Mutating a nanobody against an HTH cro/C1-type domain-containing protein

The target is an HTH cro/C1-type domain-containing protein, with the sequence: MKNRVKEFRIEYGITQQELADKVSVSSRTIISLEKQKYNPSVLLAYKIASVFNLSIEETFIFDEDDK

The starting nanobody, numbered sequentially along its chain, is: QVQLQESGGGLVAAGGSLRLSCAASGNTSSIYVMGWYRQAPGKERELVASIFRRGGTKYADSVKGRFTISRDNAKNTVYLAMASLKPEDTAVYYCAAIVNVDEVDDQNMEEAYDYWGQGTQVTVSS

Modelled complex:
């Protein structure tokens, strides 16, 4: 699953560790997410998008292969 | 491509103040991060302050409470207001910009800066 997490956290000046703390996961989870090697739960996706004041769909890219 | 031009350096007495400016031109809408770095003779270049697209700021511990980074988006200019200057602040100050977030590594942010100014000398006399 593609996402814009790295783009938005850099826009806000947030490190991977700071984002991980805000959404109660390890920094390894954020790193894997940014490398598109981890699909978050709906709740985690919502928490991350909320940090950026965005919707899930603005933060995570869903295509036909994700159905 | 982005061009950066520093100004405002000079000689100032200890305890004094100075404001550096960094004017950006070219594809400035692609800039994610602007930063000030400094290098004193015989020392490694170090981060002084950075400002992010959404307005967040970071400072080196050695300058917290004395320096303020700010931005004027209408002029595409970033400022470094330096107060309570000390002789150890003597250095060449460089403005720099990140335009490619894919290369950002939180453990080595300096390498992600794509564009650098020529530097401006700040000298603080005792």
């Amino acid at each position: 699953m593609k996402n814009r997490v790295k783009e938005f956290r850099i826009e806000y000046g947030i490190t991977q560790q700071e984002l991980a703390d805000k959404v109660s996961v390890s920094s390894r989870t954020i790193i894997s997410l940014e490398k598109q090697k981890y699909n978050p739960s709906v709740l985690l996706a919502y928490k991350i998008a909320s940090v950026f004041n965005l919707s899930i769909e603005e933060t995570f890219i869903f295509d036909e292969d994700d159905k | 491509q982005v061009q950066l031009q520093e100004s405002g350096g000079g000689l100032v007495a200890a305890g004094g103040s100075l404001r550096l400016s960094c004017a950006a031109s070219g594809n400035t809408s692609s800039i994610y991060v602007m930063g000030w770095y400094r290098q004193a003779p015989g020392k490694e270049r170090e981060l002084v302050a950075s400002i992010f697209r959404r307005g967040g700021t970071k400072y080196a511990d050695s300058v917290k409470g004395r320096f303020t980074i700010s931005r004027d988006n209408a002029k595409n200019t970033v400022y470094l207001a330096m107060a309570s200057l000390k002789p150890e602040d003597t250095a060449v100050y460089y403005c720099a910009a990140i335009v490619n977030v894919d290369e950002v590594d939180d453990q080595n942010m300096e390498e992600a800066y794509d564009y650098w100014g020529q530097g401006t000398q700040v000298t603080v006399s005792s």

All structures and binding outcomes here are computational estimates, and none has been measured.

What does R54K do in the nanobody's CDR2? It is predicted to be beneficial. The arginine packs against target E11 and Y12, and holds E11 by both a salt bridge and a backbone-to-backbone hydrogen bond. Lysine keeps everything but the salt bridge, so that bridge appears dispensable, though the contacts do not explain the gain. This mutant becomes the template, the design on which further mutations are made.

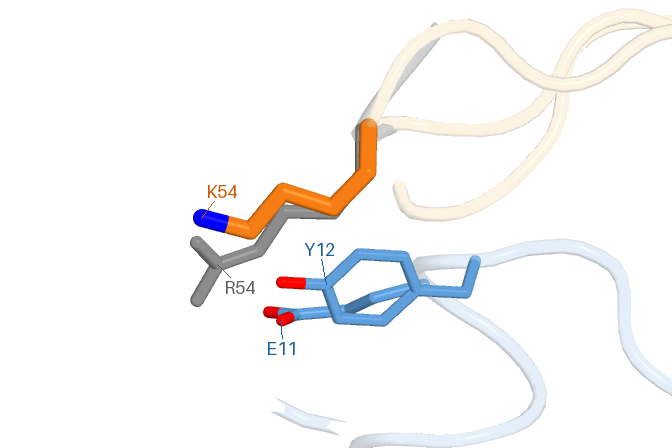
R54K beside target E11 and Y12, with the old side chain in gray, the new one in orange and target residues in blue. The close-ups each come from a single predicted structure, whose polar contacts are dashed; the text counts only contacts that most of the models share.

How does the template respond to F52V/V101A/D106E? The modelled interface deteriorates sharply, and the mutant cannot be placed reliably on the target. In the template, CDR2's F52 rests on target Y12 and G13, while CDR3's V101 rests on target E7 and I10. D106, also in CDR3, forms a salt bridge with target R9, lies against T15 and Q16, and hydrogen-bonds to the Q16 backbone. Shrinking two hydrophobic groups or lengthening the acid could each spoil the fit. The template stays.

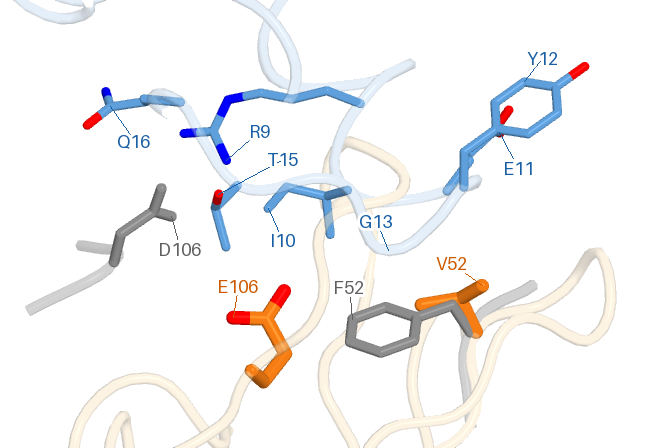
D106E and F52V, overlaid on the template's pose, with target R9 through G13, T15 and Q16.

What about F52R/G56N/D106S? This set is strongly disfavored by the calculation, which finds no convincing binding mode. It swaps the ring at 52 for a flexible cation, removes the charge that pairs with target R9, and adds a side chain to CDR2's G56, which only grazes target Y12. Any of these could be responsible, and none is kept.

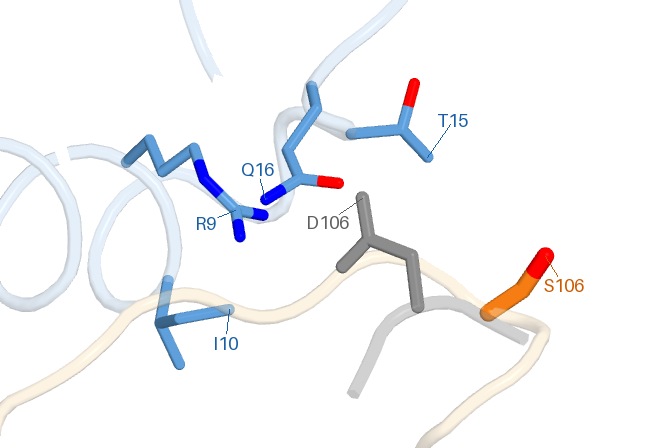
D106S, overlaid on the template's pose, with target R9, I10, T15 and Q16.

Does E103G in CDR3 make a difference? It is predicted to be neutral. Neither the glutamate nor the glycine makes lasting contact with the target, which probably explains why a whole side chain can go unnoticed. The template retains E103.

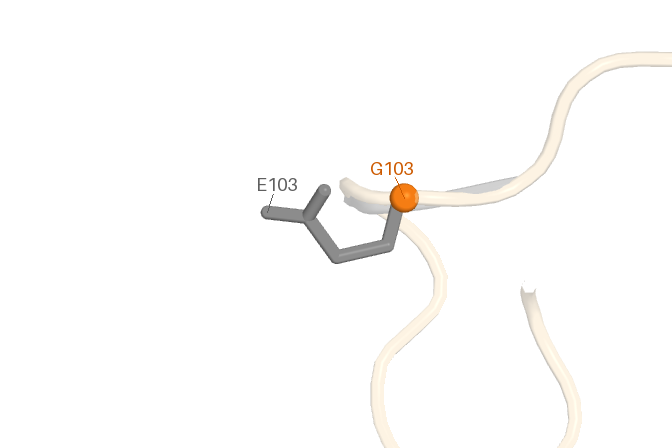
E103G, with no target residue near enough to be drawn.

What happens with K58H/D102W/E103W? The mutations are expected to hurt badly, leaving no dependable model of the complex. CDR2's K58 hydrogen-bonds to the backbone of target G13 and forms a salt bridge with target E18, jobs that a shorter, mostly uncharged histidine may do poorly. D102 bonds to target K6 through its own backbone, and two adjacent tryptophans might distort that stretch of CDR3. The effects cannot be separated, and the template is unchanged.

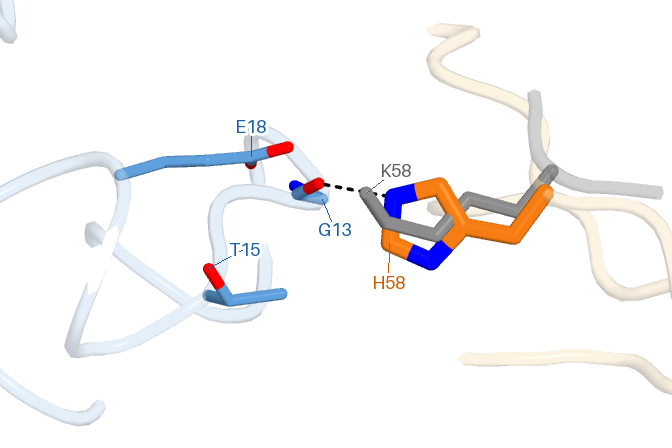
K58H with target G13, T15 and E18.

And K54Q/G56K/V104T? The modelled interaction gets much weaker, with no trustworthy pose. The nanobody loses a positive charge next to target E11 and gains a long side chain near target Y12. In CDR3, V104 bonds through its backbone to target K6 and packs against I10, where threonine would offer a polar hydroxyl in place of a methyl. The culprit is unclear, and all three are dropped.

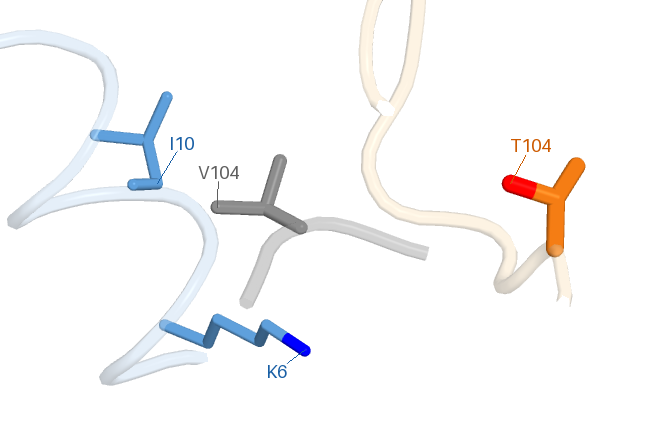
V104T, overlaid on the template's pose, with target K6 and I10.

What does G56T do by itself? The modelled interface improves. Where glycine merely brushes target Y12, threonine hydrogen-bonds to that residue's backbone and packs against target G13. A small polar side chain seems well suited to the exposed backbone where the target's helix gives way to a loop. Although the nanobody's D106 stops packing against target Q16, the balance is favorable, and G56T joins the template.

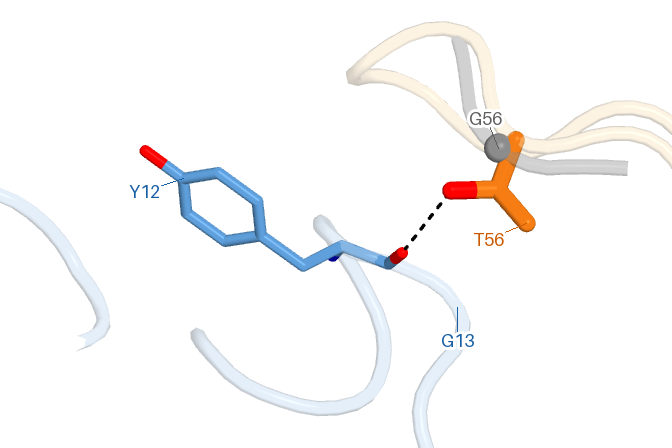
G56T with target Y12 and G13.

How does D102A fare? The calculation shows essentially no change. An aspartate near target K6 might look like half of a salt bridge, but the hydrogen bond comes from the nanobody's backbone, and alanine makes it too. The template keeps D102.

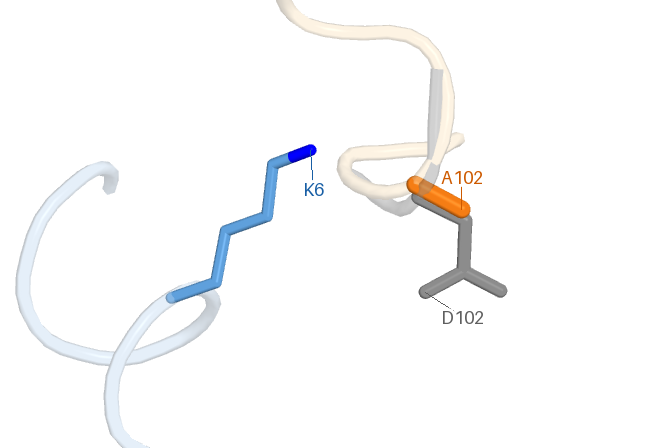
D102A with target K6.

What is the effect of Y32Q in CDR1? It is predicted to be deleterious. The tyrosine hydrogen-bonds to target E7 and lies across both E7 and E11, a helical turn apart. Glutamine loses the bond and has only glancing contact with E11. It is polar too, but apparently cannot match the reach and broad surface of the ring, so Y32 stays.

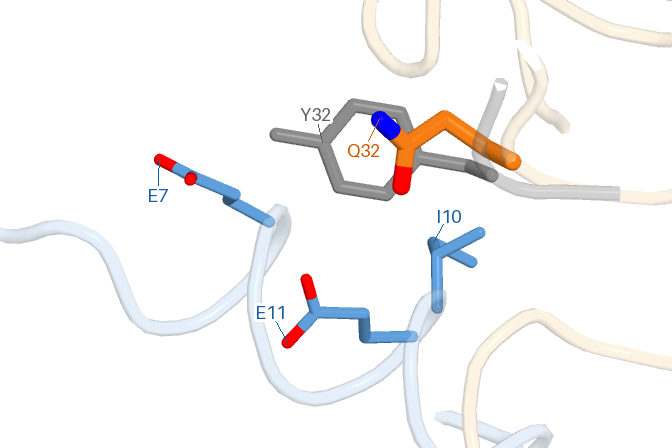
Y32Q with target E7, I10 and E11.

What does R53K do in CDR2? It is expected to be neutral. Lysine preserves the arginine's packing and backbone-to-backbone hydrogen bond with target E11 but gives up the salt bridge. Elsewhere, the backbone of the nanobody's V101 picks up a hydrogen bond to target K6. Either the two changes offset each other or this salt bridge matters little. R53 remains in the template.

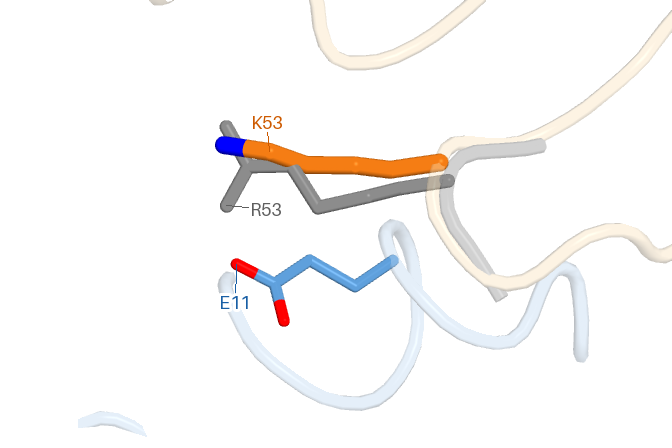
R53K with target E11.

How about K54P/V101T/D106R? The calculation heavily disfavors the combination and yields no credible complex. Proline constrains the backbone and lacks an amide hydrogen, at a position that bonds to target E11 through its backbone. Threonine brings polarity up against target I10, and arginine at 106 puts a like charge beside target R9. Each is a plausible liability, and the template stands.

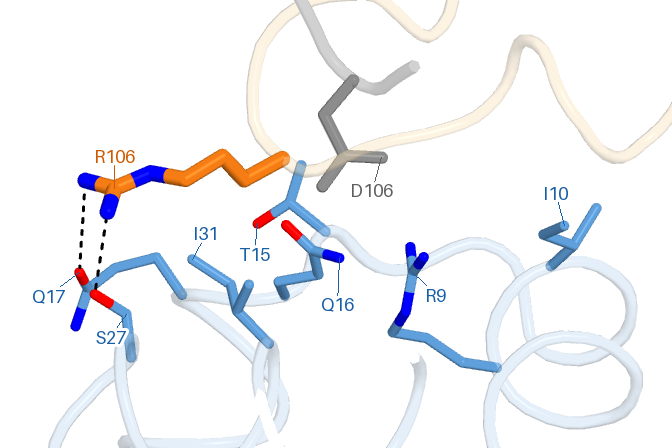
D106R with target R9, I10, T15, Q16, Q17, S27 and I31.

What comes of M34T/V101Y/E103G? Together they are expected to help. Valine at 101 packs against target E7 and I10, and the larger tyrosine extends that coverage to K6. Position 34 in CDR1 has no persistent target contact before or after, and 103 only skims target K6 either way. The nanobody's T56, meanwhile, loses its packing against target G13. The wider footprint of Y101 is a tempting explanation, especially as E103G was neutral earlier, but no mutant isolates it. All three enter the template.

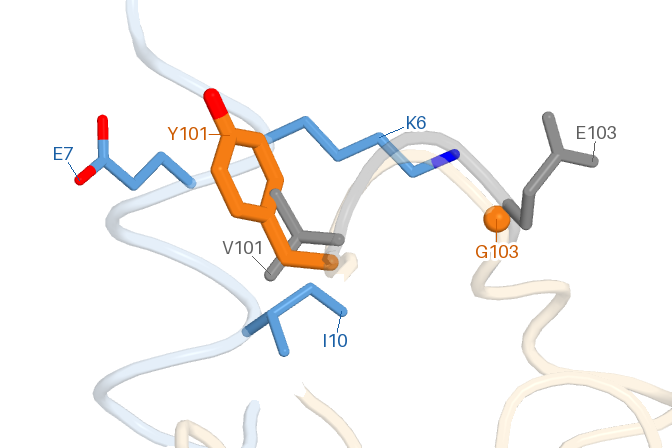
V101Y and E103G with target K6, E7 and I10.

What does Y32N do to this template? The modelled interaction weakens greatly. Asparagine makes only faint contact with target I10 and E11, losing the tyrosine's hydrogen bond to E7 and its packing on both glutamates. As with glutamine, an amide seems too small to span this face of the helix. Tyrosine is retained.

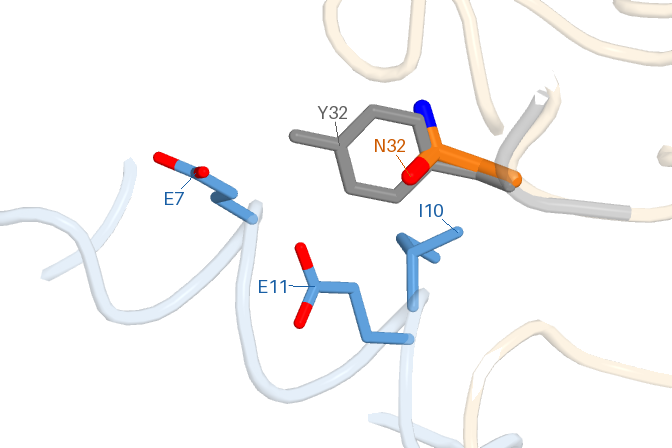
Y32N with target E7, I10 and E11.

How does Y32W/Y101F/D106A turn out? It is predicted to be highly deleterious, and the complex is no longer modelled with confidence. Both rings stay aromatic, but 32 loses the hydroxyl available to bond with target E7, and 101 loses its hydroxyl near target K6, E7 and I10. Alanine at 106 also cannot pair with target R9. No single mutation can be blamed, and none is adopted.

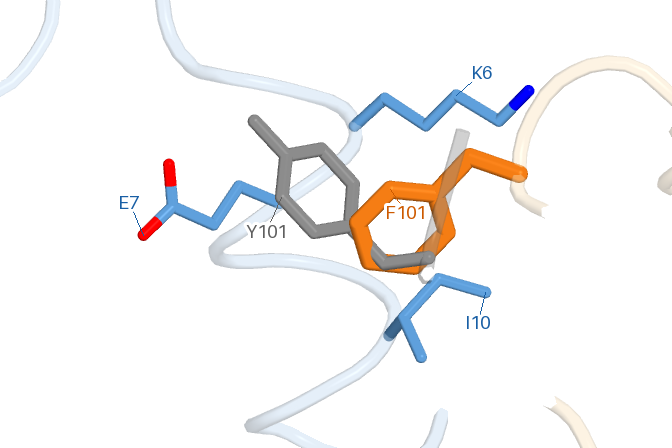
Y101F with target K6, E7 and I10.

What does F52I do alone? The modelled interface deteriorates severely, with no settled pose. Phenylalanine packs against target G13, which has no side chain and so leaves its backbone open to a flat ring. Branched isoleucine probably cannot lie there the same way, suggesting that shape matters beyond hydrophobicity. This also fits the earlier mutants containing F52V and F52R. The template keeps F52.

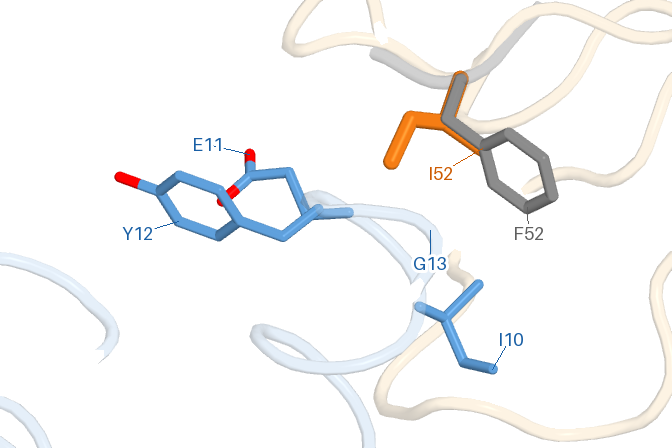
F52I, overlaid on the template's pose, with target I10, E11, Y12 and G13.

And R53H? It is expected to hurt considerably, and no reliable binding mode emerges. Arginine holds target E11 through packing, a backbone hydrogen bond and a salt bridge. Since lysine was tolerated without the bridge, histidine more likely suffers from its short, rigid shape or its weak charge near an acidic residue. R53 stays.

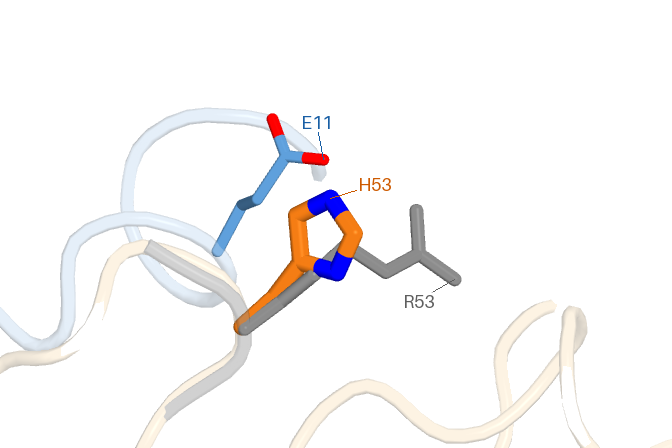
R53H with target E11.

The best design overall carries M34T/R54K/G56T/V101Y/E103G. It has a confidently modelled interface and is predicted to be far better than the starting nanobody. Its sequence is: QVQLQESGGGLVAAGGSLRLSCAASGNTSSIYVTGWYRQAPGKERELVASIFRKGTTKYADSVKGRFTISRDNAKNTVYLAMASLKPEDTAVYYCAAIVNYDGVDDQNMEEAYDYWGQGTQVTVSS

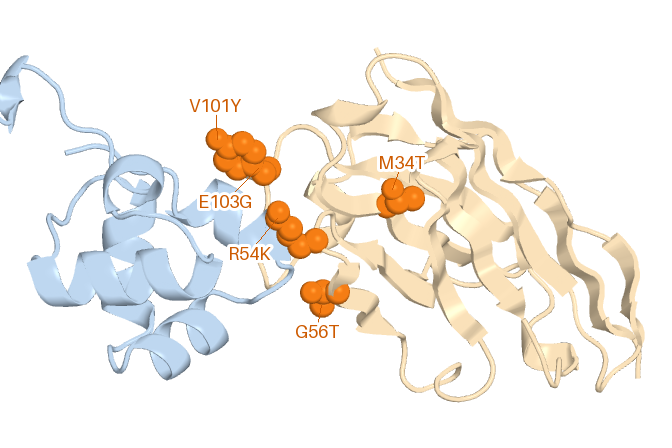
The whole final complex, with the target in pale blue, the nanobody in pale orange and side chains that differ from the start as orange spheres.

For this target, the predictions favor a binder that covers the helix bearing K6, E7, I10 and E11 and follows it into the loop at G13. On the nanobody, that means tyrosine at 32 against the two glutamates and phenylalanine at 52 over the glycine. Positions 53 and 54 suit long, positive side chains, with arginine or lysine at 53 and preferably lysine at 54, while their backbones bond to target E11. Threonine at 56 is favored, and it and K58 bond to the backbone of target Y12 and G13, respectively.

In CDR3, the favored design has tyrosine at 101 and valine at 104 against target I10, backbone bonds from 102 and 104 to target K6, and aspartate at 106 paired with target R9. Alanine at 102 and glycine at 103 are tolerated. The clearest things to avoid are amides at 32, isoleucine at 52 and histidine at 53. Replacing K58, V104 or D106 also calls for caution, although those changes were disfavored only in combination with others.